Engineer: The target is P3H1 from Mytilus edulis, possibly just one domain of it: MEDADVKYSLRSLKYLFKVHSIIVVLSLLVTKTNSTSKDVSVTYDHMYTSGLNAYVGGKWFQCSAFLEKAIQERKSYKTVIVDCRLRCRSNSVLSDFFIPADLNTSVDALRLNFFENLVKESHCLKTCKTEKLGYQISENRVLLEVEEDFDNLKPYSYLQFCYYKVNL

The starting binder is an 86-residue minibinder: SDEEMDEIVDTLEDAVPDLMEDVRDGDQEGFDYLREMVQIMRDELPGDMPPISDDDLDDEEFLIKLLSNPDKLAELLRKVLKKLLS

Predicted starting complex, target first:
């Protein structure tokens, strides 16, 4: 039981290696086709930080422009993330995630299956994100400080102040 | 095989920050993945893990902090996979 289950799990992991290699090649080809330079529009934290710098510097038109773009880009990013999660979750068989504890099934095989499913979902998510947002998003993580500011609605407060200053 | 293990570990290591972002957005599936990963590591690598209670496994902040060091995470992933495949 244990050796046979582990061998089947190992075959699944080796198959995932082959699929991973193909996905990596396809992702690199898409990146080269779609990206000739890093585009700030795919990482809204840079737009927000630039908006804050303009805010502190009293550059009210630039502040307004950067903060508007940051808000818009974040909305687009979050929409894509939700869409990718739903797509990749529907491609995962939910019953595989809740494989019943079978007294005849090796604990090692179940735990290897967990990592196999995580690898499959990771490849699906990265492929989906790359297709919709481009290569840069996989290399640029959004700063936690920026997300905390958005959760507290600070970007909207700053933008409102910048609008007020522009109209004086 | 070592090259294959390196690719799997790299993929899993890269998946963890994405799971953390999902958890921050309130996704239960992301949290379930992090919890299960830490539970497997606790069970399979007791000498490499700090004491982890069942309450710790339900603590989102604890799970994120435990898995936040990329080099340590890669080391743990390699050890647990090698043990499961042995």
């Amino acid at each position: 039981m244990e050796d046979a289950d582990v061998k089947y799990s190992l075959r699944s992991l080796k198959y995932l290696f082959k699929v991973h290699s193909i996905i990596v090649v396809l992702s690199l080809l898409v990146t080269k086709t779609n990206s000739t330079s890093k585009d700030v529009s795919v990482t809204y934290d840079h737009m927000y930080t630039s908006g804050l710098n303009a805010y502190v510097g009293g550059k009210w038109f630039q502040c307004s422009a950067f903060l508007e773009k940051a808000i818009q880009e974040r909305k687009s990013y979050k929409t894509v993330i939700v869409d990718c999660r739903l797509r990749c979750r529907s491609n995962s068989v939910l019953s595989d995630f809740f494989i019943p504890a079978d007294l005849n099934t090796s604990v090692d095989a179940l735990r290897l299956n967990f990592f196999e499913n995580l690898v499959k979902e990771s490849h699906c998510l990265k492929t989906c994100k790359t297709e919709k947002l481009g290569y840069q998003i996989s290399e640029n993580r959004v700063l936690l400080e920026v997300e905390e500011d958005f959760d507290n609605l600070k970007p909207y407060s700053y933008l409102q102040f910048c609008y007020y200053k522009v109209n004086l | 095989s070592d090259e294959e293990m390196d690719e799997i570990v790299d993929t899993l290591e890269d998946a963890v920050p994405d799971l953390m972002e999902d958890v921050r957005d309130g996704d239960q599936e992301g949290f379930d993945y992090l919890r299960e990963m830490v539970q497997i590591m606790r069970d399979e690598l007791p000498g490499d893990m700090p004491p982890i209670s069942d309450d710790d496994l339900d603590d989102e902040e604890f799970l994120i902090k435990l898995l936040s060091n990329p080099d340590k995470l890669a080391e743990l992933l390699r050890k647990v996979l090698k043990k499961l495949l042995s």

Where do they meet?

Analyst: On a mostly helical face of the target. Binder helices 1, 2 and 5 cover a hydrophobic patch formed by target Leu112, Phe114, Phe115, Leu118 and Val119, while binder acids meet target Lys78, Arg85, Arg89, Arg111 and Arg141. All structures and binding effects here are predicted, and none is measured. Each design is compared with the parent sequence, meaning the best one so far.

Engineer: If the binder acquires Leu12Met and Glu21Leu, which way does predicted binding move?

Analyst: Downward, most likely. Both swaps are in helix 1. Met12 covers target Phe115, Leu118 and Val119 just as leucine does. Leu21 gives up glutamate's hydrogen bond to target Tyr77 and lies against target Leu144 and Glu147 instead, so that swap is the likelier cost.

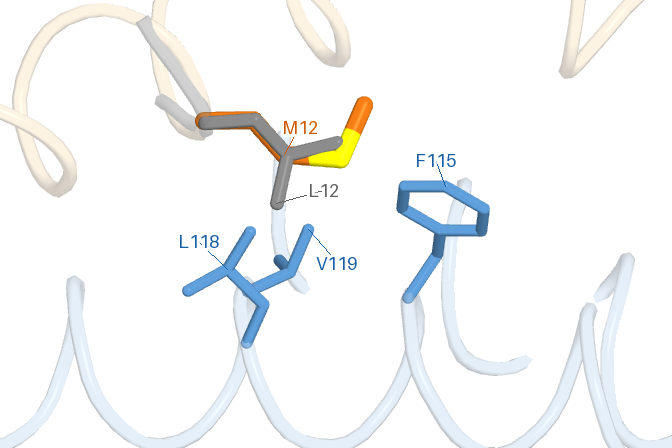
Leu12Met beside target Phe115, Leu118 and Val119, with the old binder laid onto the new pose, the old side chain gray, the new one orange and target residues blue. Each close-up shows one of several predicted models, with close polar atoms joined by dashes; the discussion ignores those that don't recur across predictions.

Engineer: Would Asp25Glu with Glu29Arg make a stronger or a weaker candidate?

Analyst: Neither; the predictions are about equivalent. Glu25 keeps the salt bridge to target Lys78 but loses target Arg85. In helix 2, Arg29 turns attraction to target Arg89 into a meeting of like charges. A new bridge from binder Asp14 to target Lys126 may compensate.

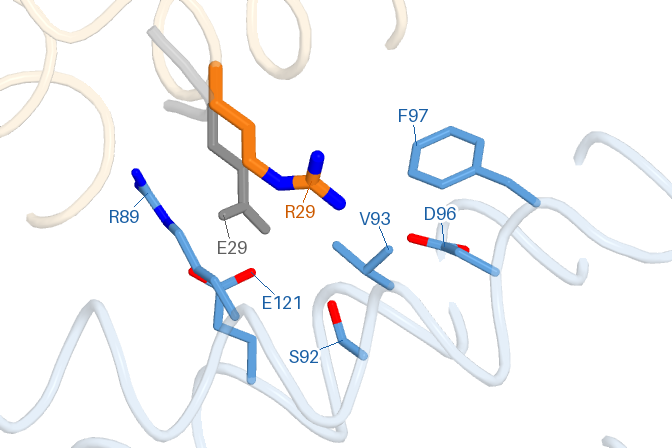
Glu29Arg with target Arg89, Glu121 and their neighbors.

Engineer: Might Thr11Gln with Glu29Gln be expected to bind more poorly?

Analyst: No; predicted binding is similar. Gln11 rests on target Val119 as threonine does, and neutral Gln29 stays against target Arg89 without the salt bridge. Binder position 29 seems not to need its negative charge.

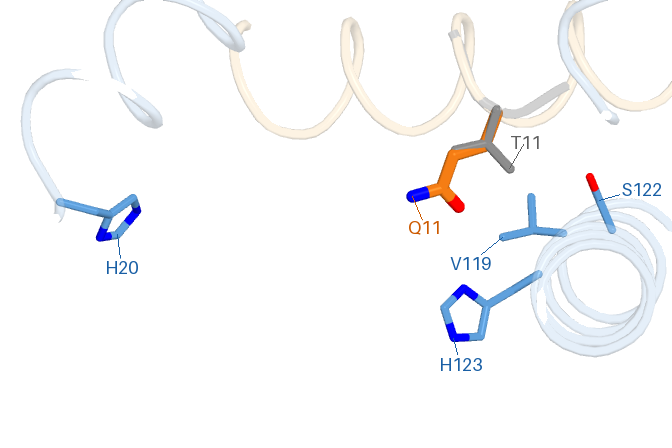
Thr11Gln with target His20, Val119, Ser122 and His123.

Engineer: Suppose the parent sequence takes Pro17Glu and Tyr33Lys. Where does binding go?

Analyst: Upward, by prediction, and this becomes the parent sequence. Glu17 turns proline's simple contact with target Arg141 into a salt bridge, and glutamate generally suits a helix better. Lys33 replaces tyrosine's hydrogen bond to target Glu121 with a salt bridge and still lies along target Phe114, though it sits near positive target Arg89. Better charge pairing is a plausible cause, but neither swap can be credited alone.

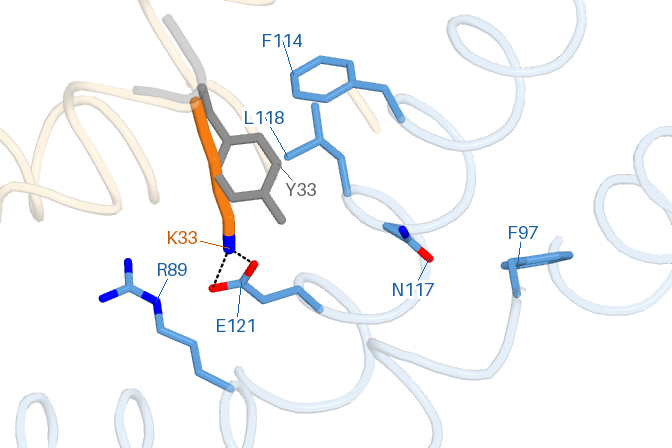
Tyr33Lys with target Arg89, Phe114, Leu118 and Glu121.

Engineer: Is a design with Asp14Thr and Gly30Glu a stronger candidate or a weaker one?

Analyst: Weaker, the predictions suggest. Thr14, like the aspartate, only grazes target Ser122 and Arg141. Glu30 gains a salt bridge to target Arg89 but approaches negative target Glu121, while binder Asp22 loses its bridge to target Arg89 and binder Asp25 its bridge to target Arg85. The added acid may compete with those already there.

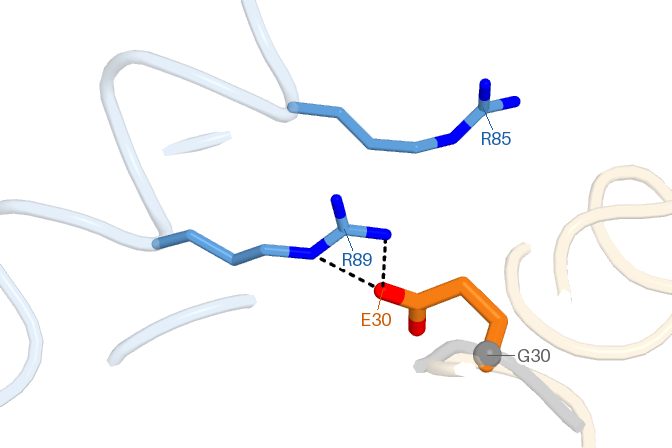
Gly30Glu with target Arg85 and Arg89.

Engineer: Should we expect poorer binding from Glu21Gln with Glu44Gln?

Analyst: Yes, poorer binding is expected. In the parent sequence, Glu21 hydrogen-bonds to target Tyr77 and pairs with target Arg141, and Glu44 in helix 2 pairs with target Arg111. The glutamines make none of these contacts. They match glutamate in size, which suggests that charge matters at one position or both.

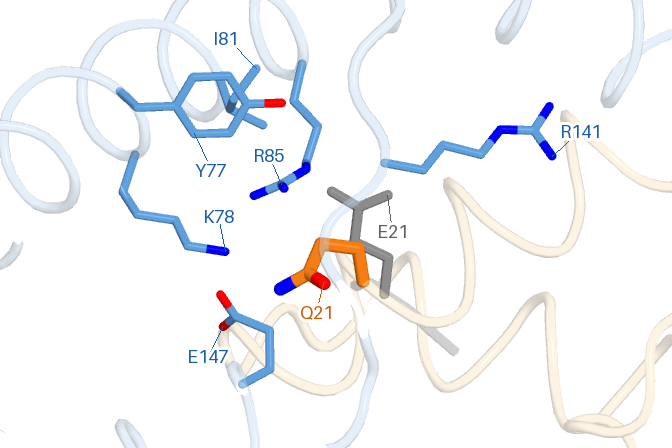
Glu21Gln with target Tyr77, Lys78, Arg85 and Arg141.

Engineer: What direction does binding take with Glu60Ile and Leu85Met?

Analyst: Steeply downward in the prediction, with no reliable placement of the binder on the target. In the parent sequence, Glu60 in helix 4 has no lasting target contact, and Leu85 in helix 5 rests on target Leu112. With the new pose so uncertain, contacts cannot explain the drop.

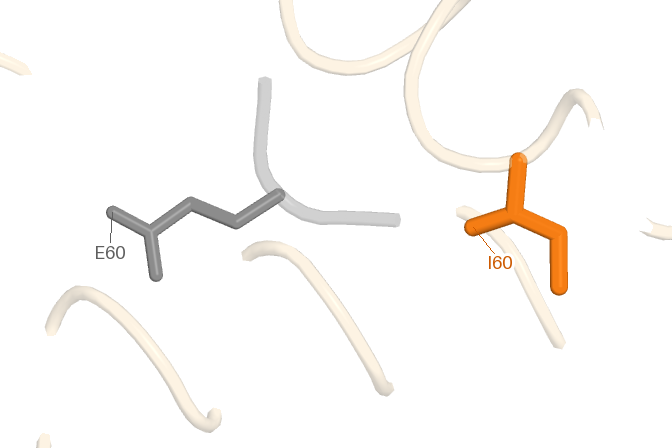
Glu60Ile, with the variant laid onto the earlier design's pose and no target residue near enough to draw.

Engineer: Would Met37Ile with Glu44Val be stronger or weaker?

Analyst: Neither; modelled binding looks equivalent. Ile37 in helix 2 keeps target Phe114 and exchanges target Phe115 for Leu118, staying on the hydrophobic patch. Val44 loses the bridge to target Arg111 but also removes a negative charge from beside target Asp108. That bridge looks dispensable, which points toward Glu21Gln as the cost in the double-glutamine design.

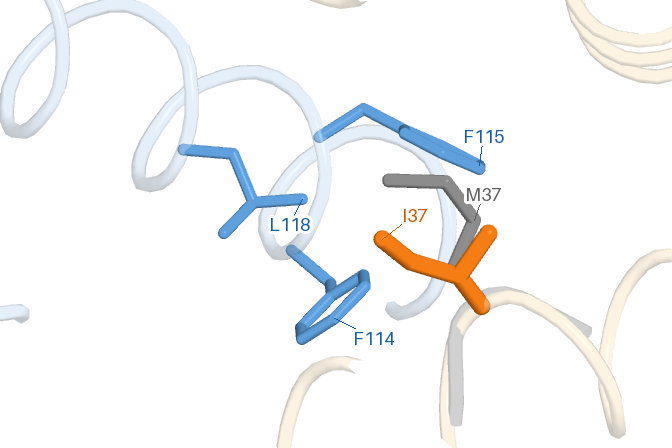
Met37Ile with target Phe114, Phe115 and Leu118.

Engineer: Might Leu19Gln with Glu36Tyr bind more poorly?

Analyst: Yes, that is the prediction. Leu19 lightly touches target Leu118, whereas polar Gln19 brushes target Arg89 and Glu121, and binder Asp25 loses its bridge to target Arg85. Tyr36 lies on target Phe114 as glutamate does. A polar group may fit poorly at the rim of the hydrophobic patch, though the tyrosine could contribute too.

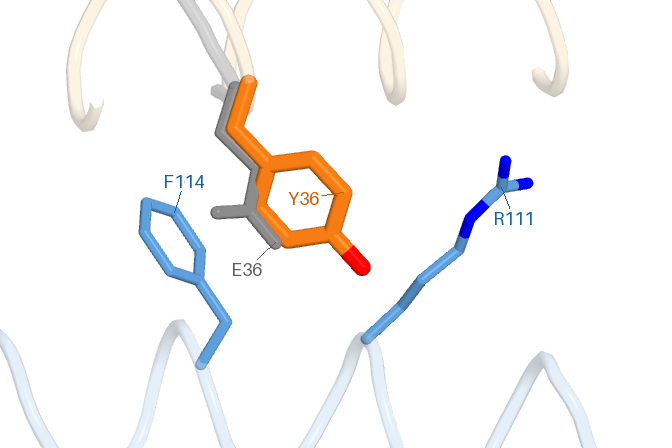
Glu36Tyr with target Arg111 and Phe114.

Engineer: If the parent sequence acquires Arg24Lys and Ile40Phe, which way does binding move?

Analyst: Downward, according to the prediction. Lys24 loses only a faint touch on target Leu144. Ile40 in helix 2 nestles against target Arg111, Phe114 and Phe115, but Phe40 keeps just the arginine. The binder shifts, and its Glu21 loses the hydrogen bond to target Tyr77. The ring is probably too bulky for this spot.

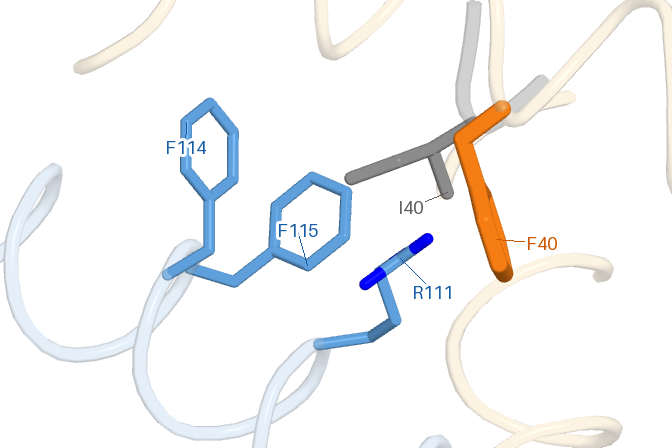
Ile40Phe with target Arg111, Phe114 and Phe115.

Engineer: Do Glu7Leu and Glu17Asp make a stronger or a weaker candidate?

Analyst: Neither; they are predicted to be about level with the parent sequence. Leu7 just reaches target Val25, where glutamate has no regular partner. Asp17 preserves the salt bridge to target Arg141, so either acid seems to serve.

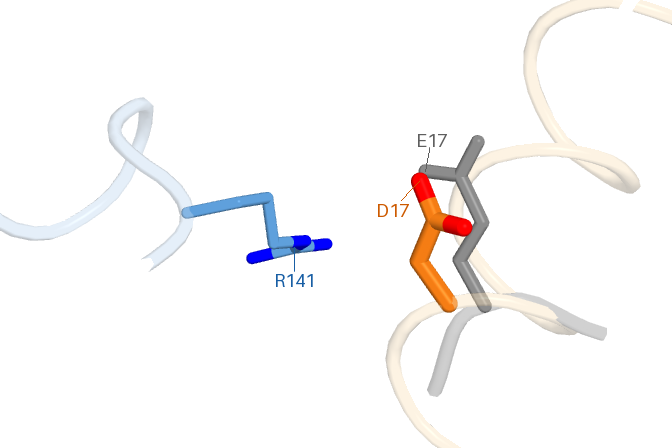
Glu17Asp with target Arg141.

Engineer: Would you expect Asp22Glu with Ile40Gln to bind more poorly?

Analyst: No; computed binding is similar. Glu22 still lies on target Arg85 but now bridges only to target Arg89. Gln40 keeps target Arg111 and lets go of target Phe114 and Phe115. Phe40 loses those same contacts, so its bulk and the shifted pose may matter more than the lost packing.

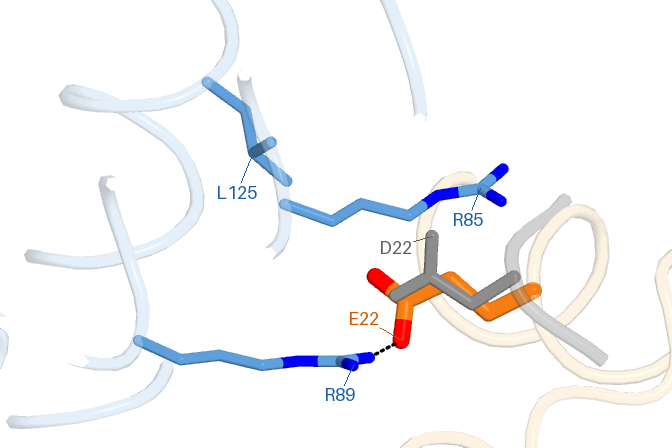
Asp22Glu with target Arg85, Arg89 and Leu125.

Engineer: With Glu21Phe and Asp25Glu, where does predicted binding head?

Analyst: Downward, most likely. Phe21 lies against target Tyr77, Lys78 and Ile81, but cannot replace glutamate's hydrogen bond or its bridge to target Arg141. Glu25 again loses target Arg85 and nears negative target Glu147. Since Asp25Glu also appears in a design that holds level, suspicion falls mainly on Phe21.

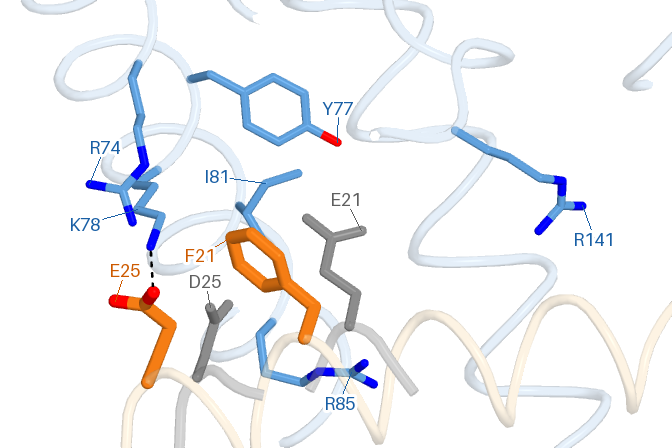
Glu21Phe and Asp25Glu with target Tyr77, Lys78, Ile81, Arg85 and Arg141.

Engineer: Is Glu21Met with Asp22Asn a stronger or a weaker prospect?

Analyst: Weaker, as modelled. Met21 leaves target Tyr77 and Arg141 for Glu147. Asn22 hydrogen-bonds to target Arg85 but gives up aspartate's salt bridges to it and to target Arg89. Both swaps remove negative charge facing a positive surface, so either could be responsible.

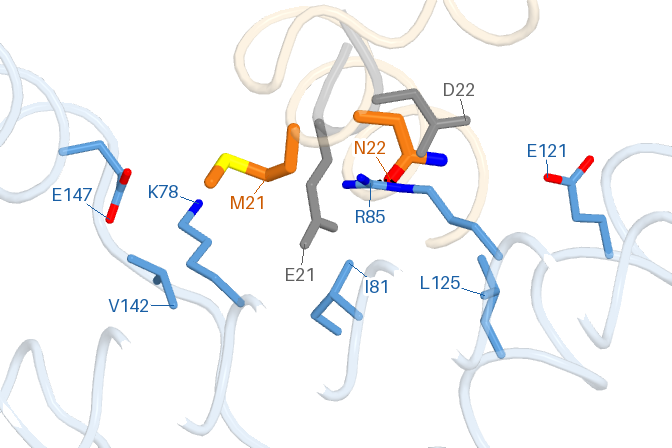
Glu21Met and Asp22Asn with target Lys78, Ile81, Arg85 and Glu147.

Engineer: Might Leu19Glu with Asp25Asn be expected to bind more poorly?

Analyst: Yes, a decline is predicted. Glu19 leaves target Leu118 and bridges to target Arg85 and Arg89, but sits near negative target Glu121. Asn25 loses aspartate's bridges to target Lys78 and Arg85, and binder Glu21 loses its hydrogen bond to target Tyr77. Moving the charge from position 25 to 19 appears a poor trade.

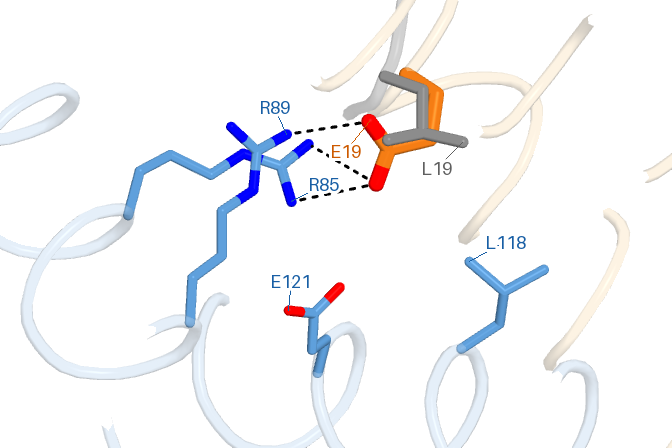
Leu19Glu with target Arg85, Arg89, Leu118 and Glu121.

Engineer: If the parent sequence gains Ala15Gln and Glu36Val, which way does binding move?

Analyst: Probably nowhere; the prediction stays flat. Gln15 keeps alanine's contact with target Leu118, reaches target Ser122 and hydrogen-bonds to target Glu121. Val36 stays on target Phe114. Binder Glu21 loses its hydrogen bond to target Tyr77, which may offset the gains and suggests that this bond alone is not decisive.

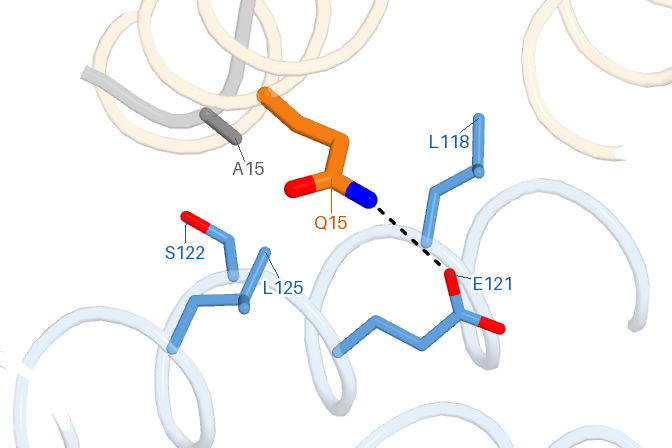
Ala15Gln with target Leu118, Glu121, Ser122 and Leu125.

Engineer: Would Glu60Pro with Leu81Phe be a stronger or a weaker candidate?

Analyst: Stronger, the predictions say, and it becomes the parent sequence. In helix 5, Leu81 touches target Phe115, whereas Phe81 settles on target Leu112. Binder Asp18 gains a hydrogen bond to target Ser122 and binder Leu19 closes on target Leu118, although binder Leu12 loses target Leu118 and binder Val80 loses target Phe115. The ring may reseat the binder favorably. Pro60, like the glutamate, makes no lasting target contact, but it could act through the fold, so the credit stays with the pair.

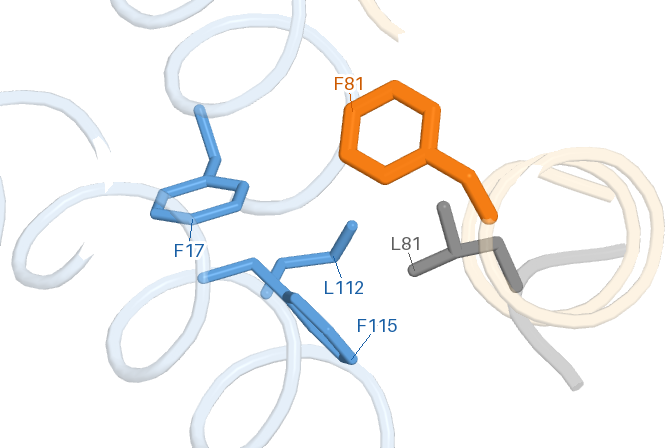
Leu81Phe with target Phe17, Leu112 and Phe115.

Engineer: Should Asp18Glu with Leu85Tyr be expected to bind more poorly?

Analyst: Yes, weaker binding is predicted. Glu18 keeps target Ser122 and Leu125 but loses aspartate's bridge to target Arg141. Binder Glu21 loses that bridge too, while binder Asp14 and Glu17 pick it up. Tyr85 stays on target Leu112 and adds target Leu10. The longer acid may upset the arrangement around the arginine, though the tyrosine cannot be ruled out.

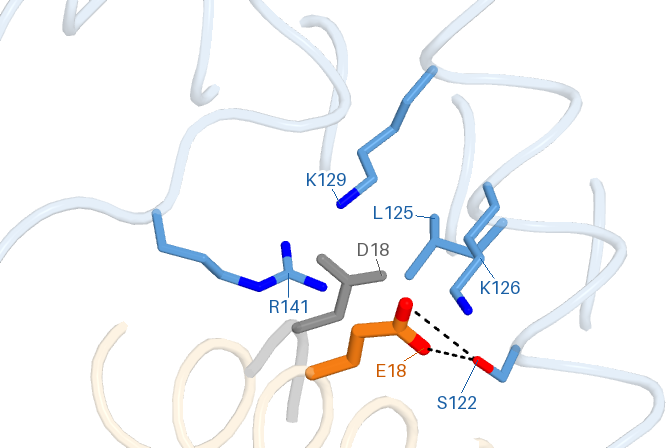
Asp18Glu with target Ser122, Leu125, Lys126, Lys129 and Arg141.

Engineer: Which design is best overall?

Analyst: The one carrying Pro17Glu, Tyr33Lys, Glu60Pro and Leu81Phe. It is predicted to bind far better than the start, with a confidently modelled interface.

Its sequence is: SDEEMDEIVDTLEDAVEDLMEDVRDGDQEGFDKLREMVQIMRDELPGDMPPISDDDLDDPEFLIKLLSNPDKLAELLRKVFKKLLS

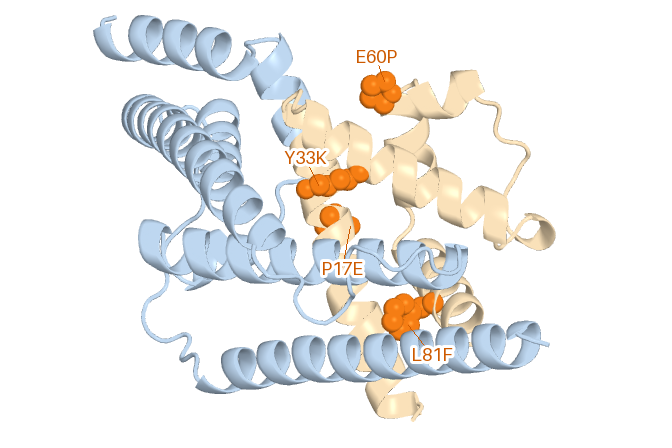
The whole final complex, with the target pale blue, the binder pale orange and side chains that differ from the start as orange spheres.

Engineer: What does this target want from a binder?

Analyst: The predictions favor a hydrophobic center bordered by well-placed charges, though paired swaps make each position's role an inference. Binder Leu12, Leu19, Met37, Ile40, Phe81, Leu84 and Leu85 cover the target patch from Leu112 to Val119. Along binder helix 1, acids are favored: Asp18 and Glu21 toward target Arg141, and Asp22 and Asp25 toward target Arg85 and its positive neighbors. Glu21 has the most consistent support, since every design replacing it is predicted to be weaker. The best design also has an acid at binder position 17 beside target Arg141, and Lys33 paired with target Glu121.

Binder positions 11, 15, 29, 36 and 44 appear more forgiving. On the binder, the predictions argue against neutralizing positions 21, 22 or 25, putting a polar residue at 19, adding an acid at 30 near target Glu121, or placing a bulky ring at 40. They also urge caution about lengthening Asp18 or replacing Leu85.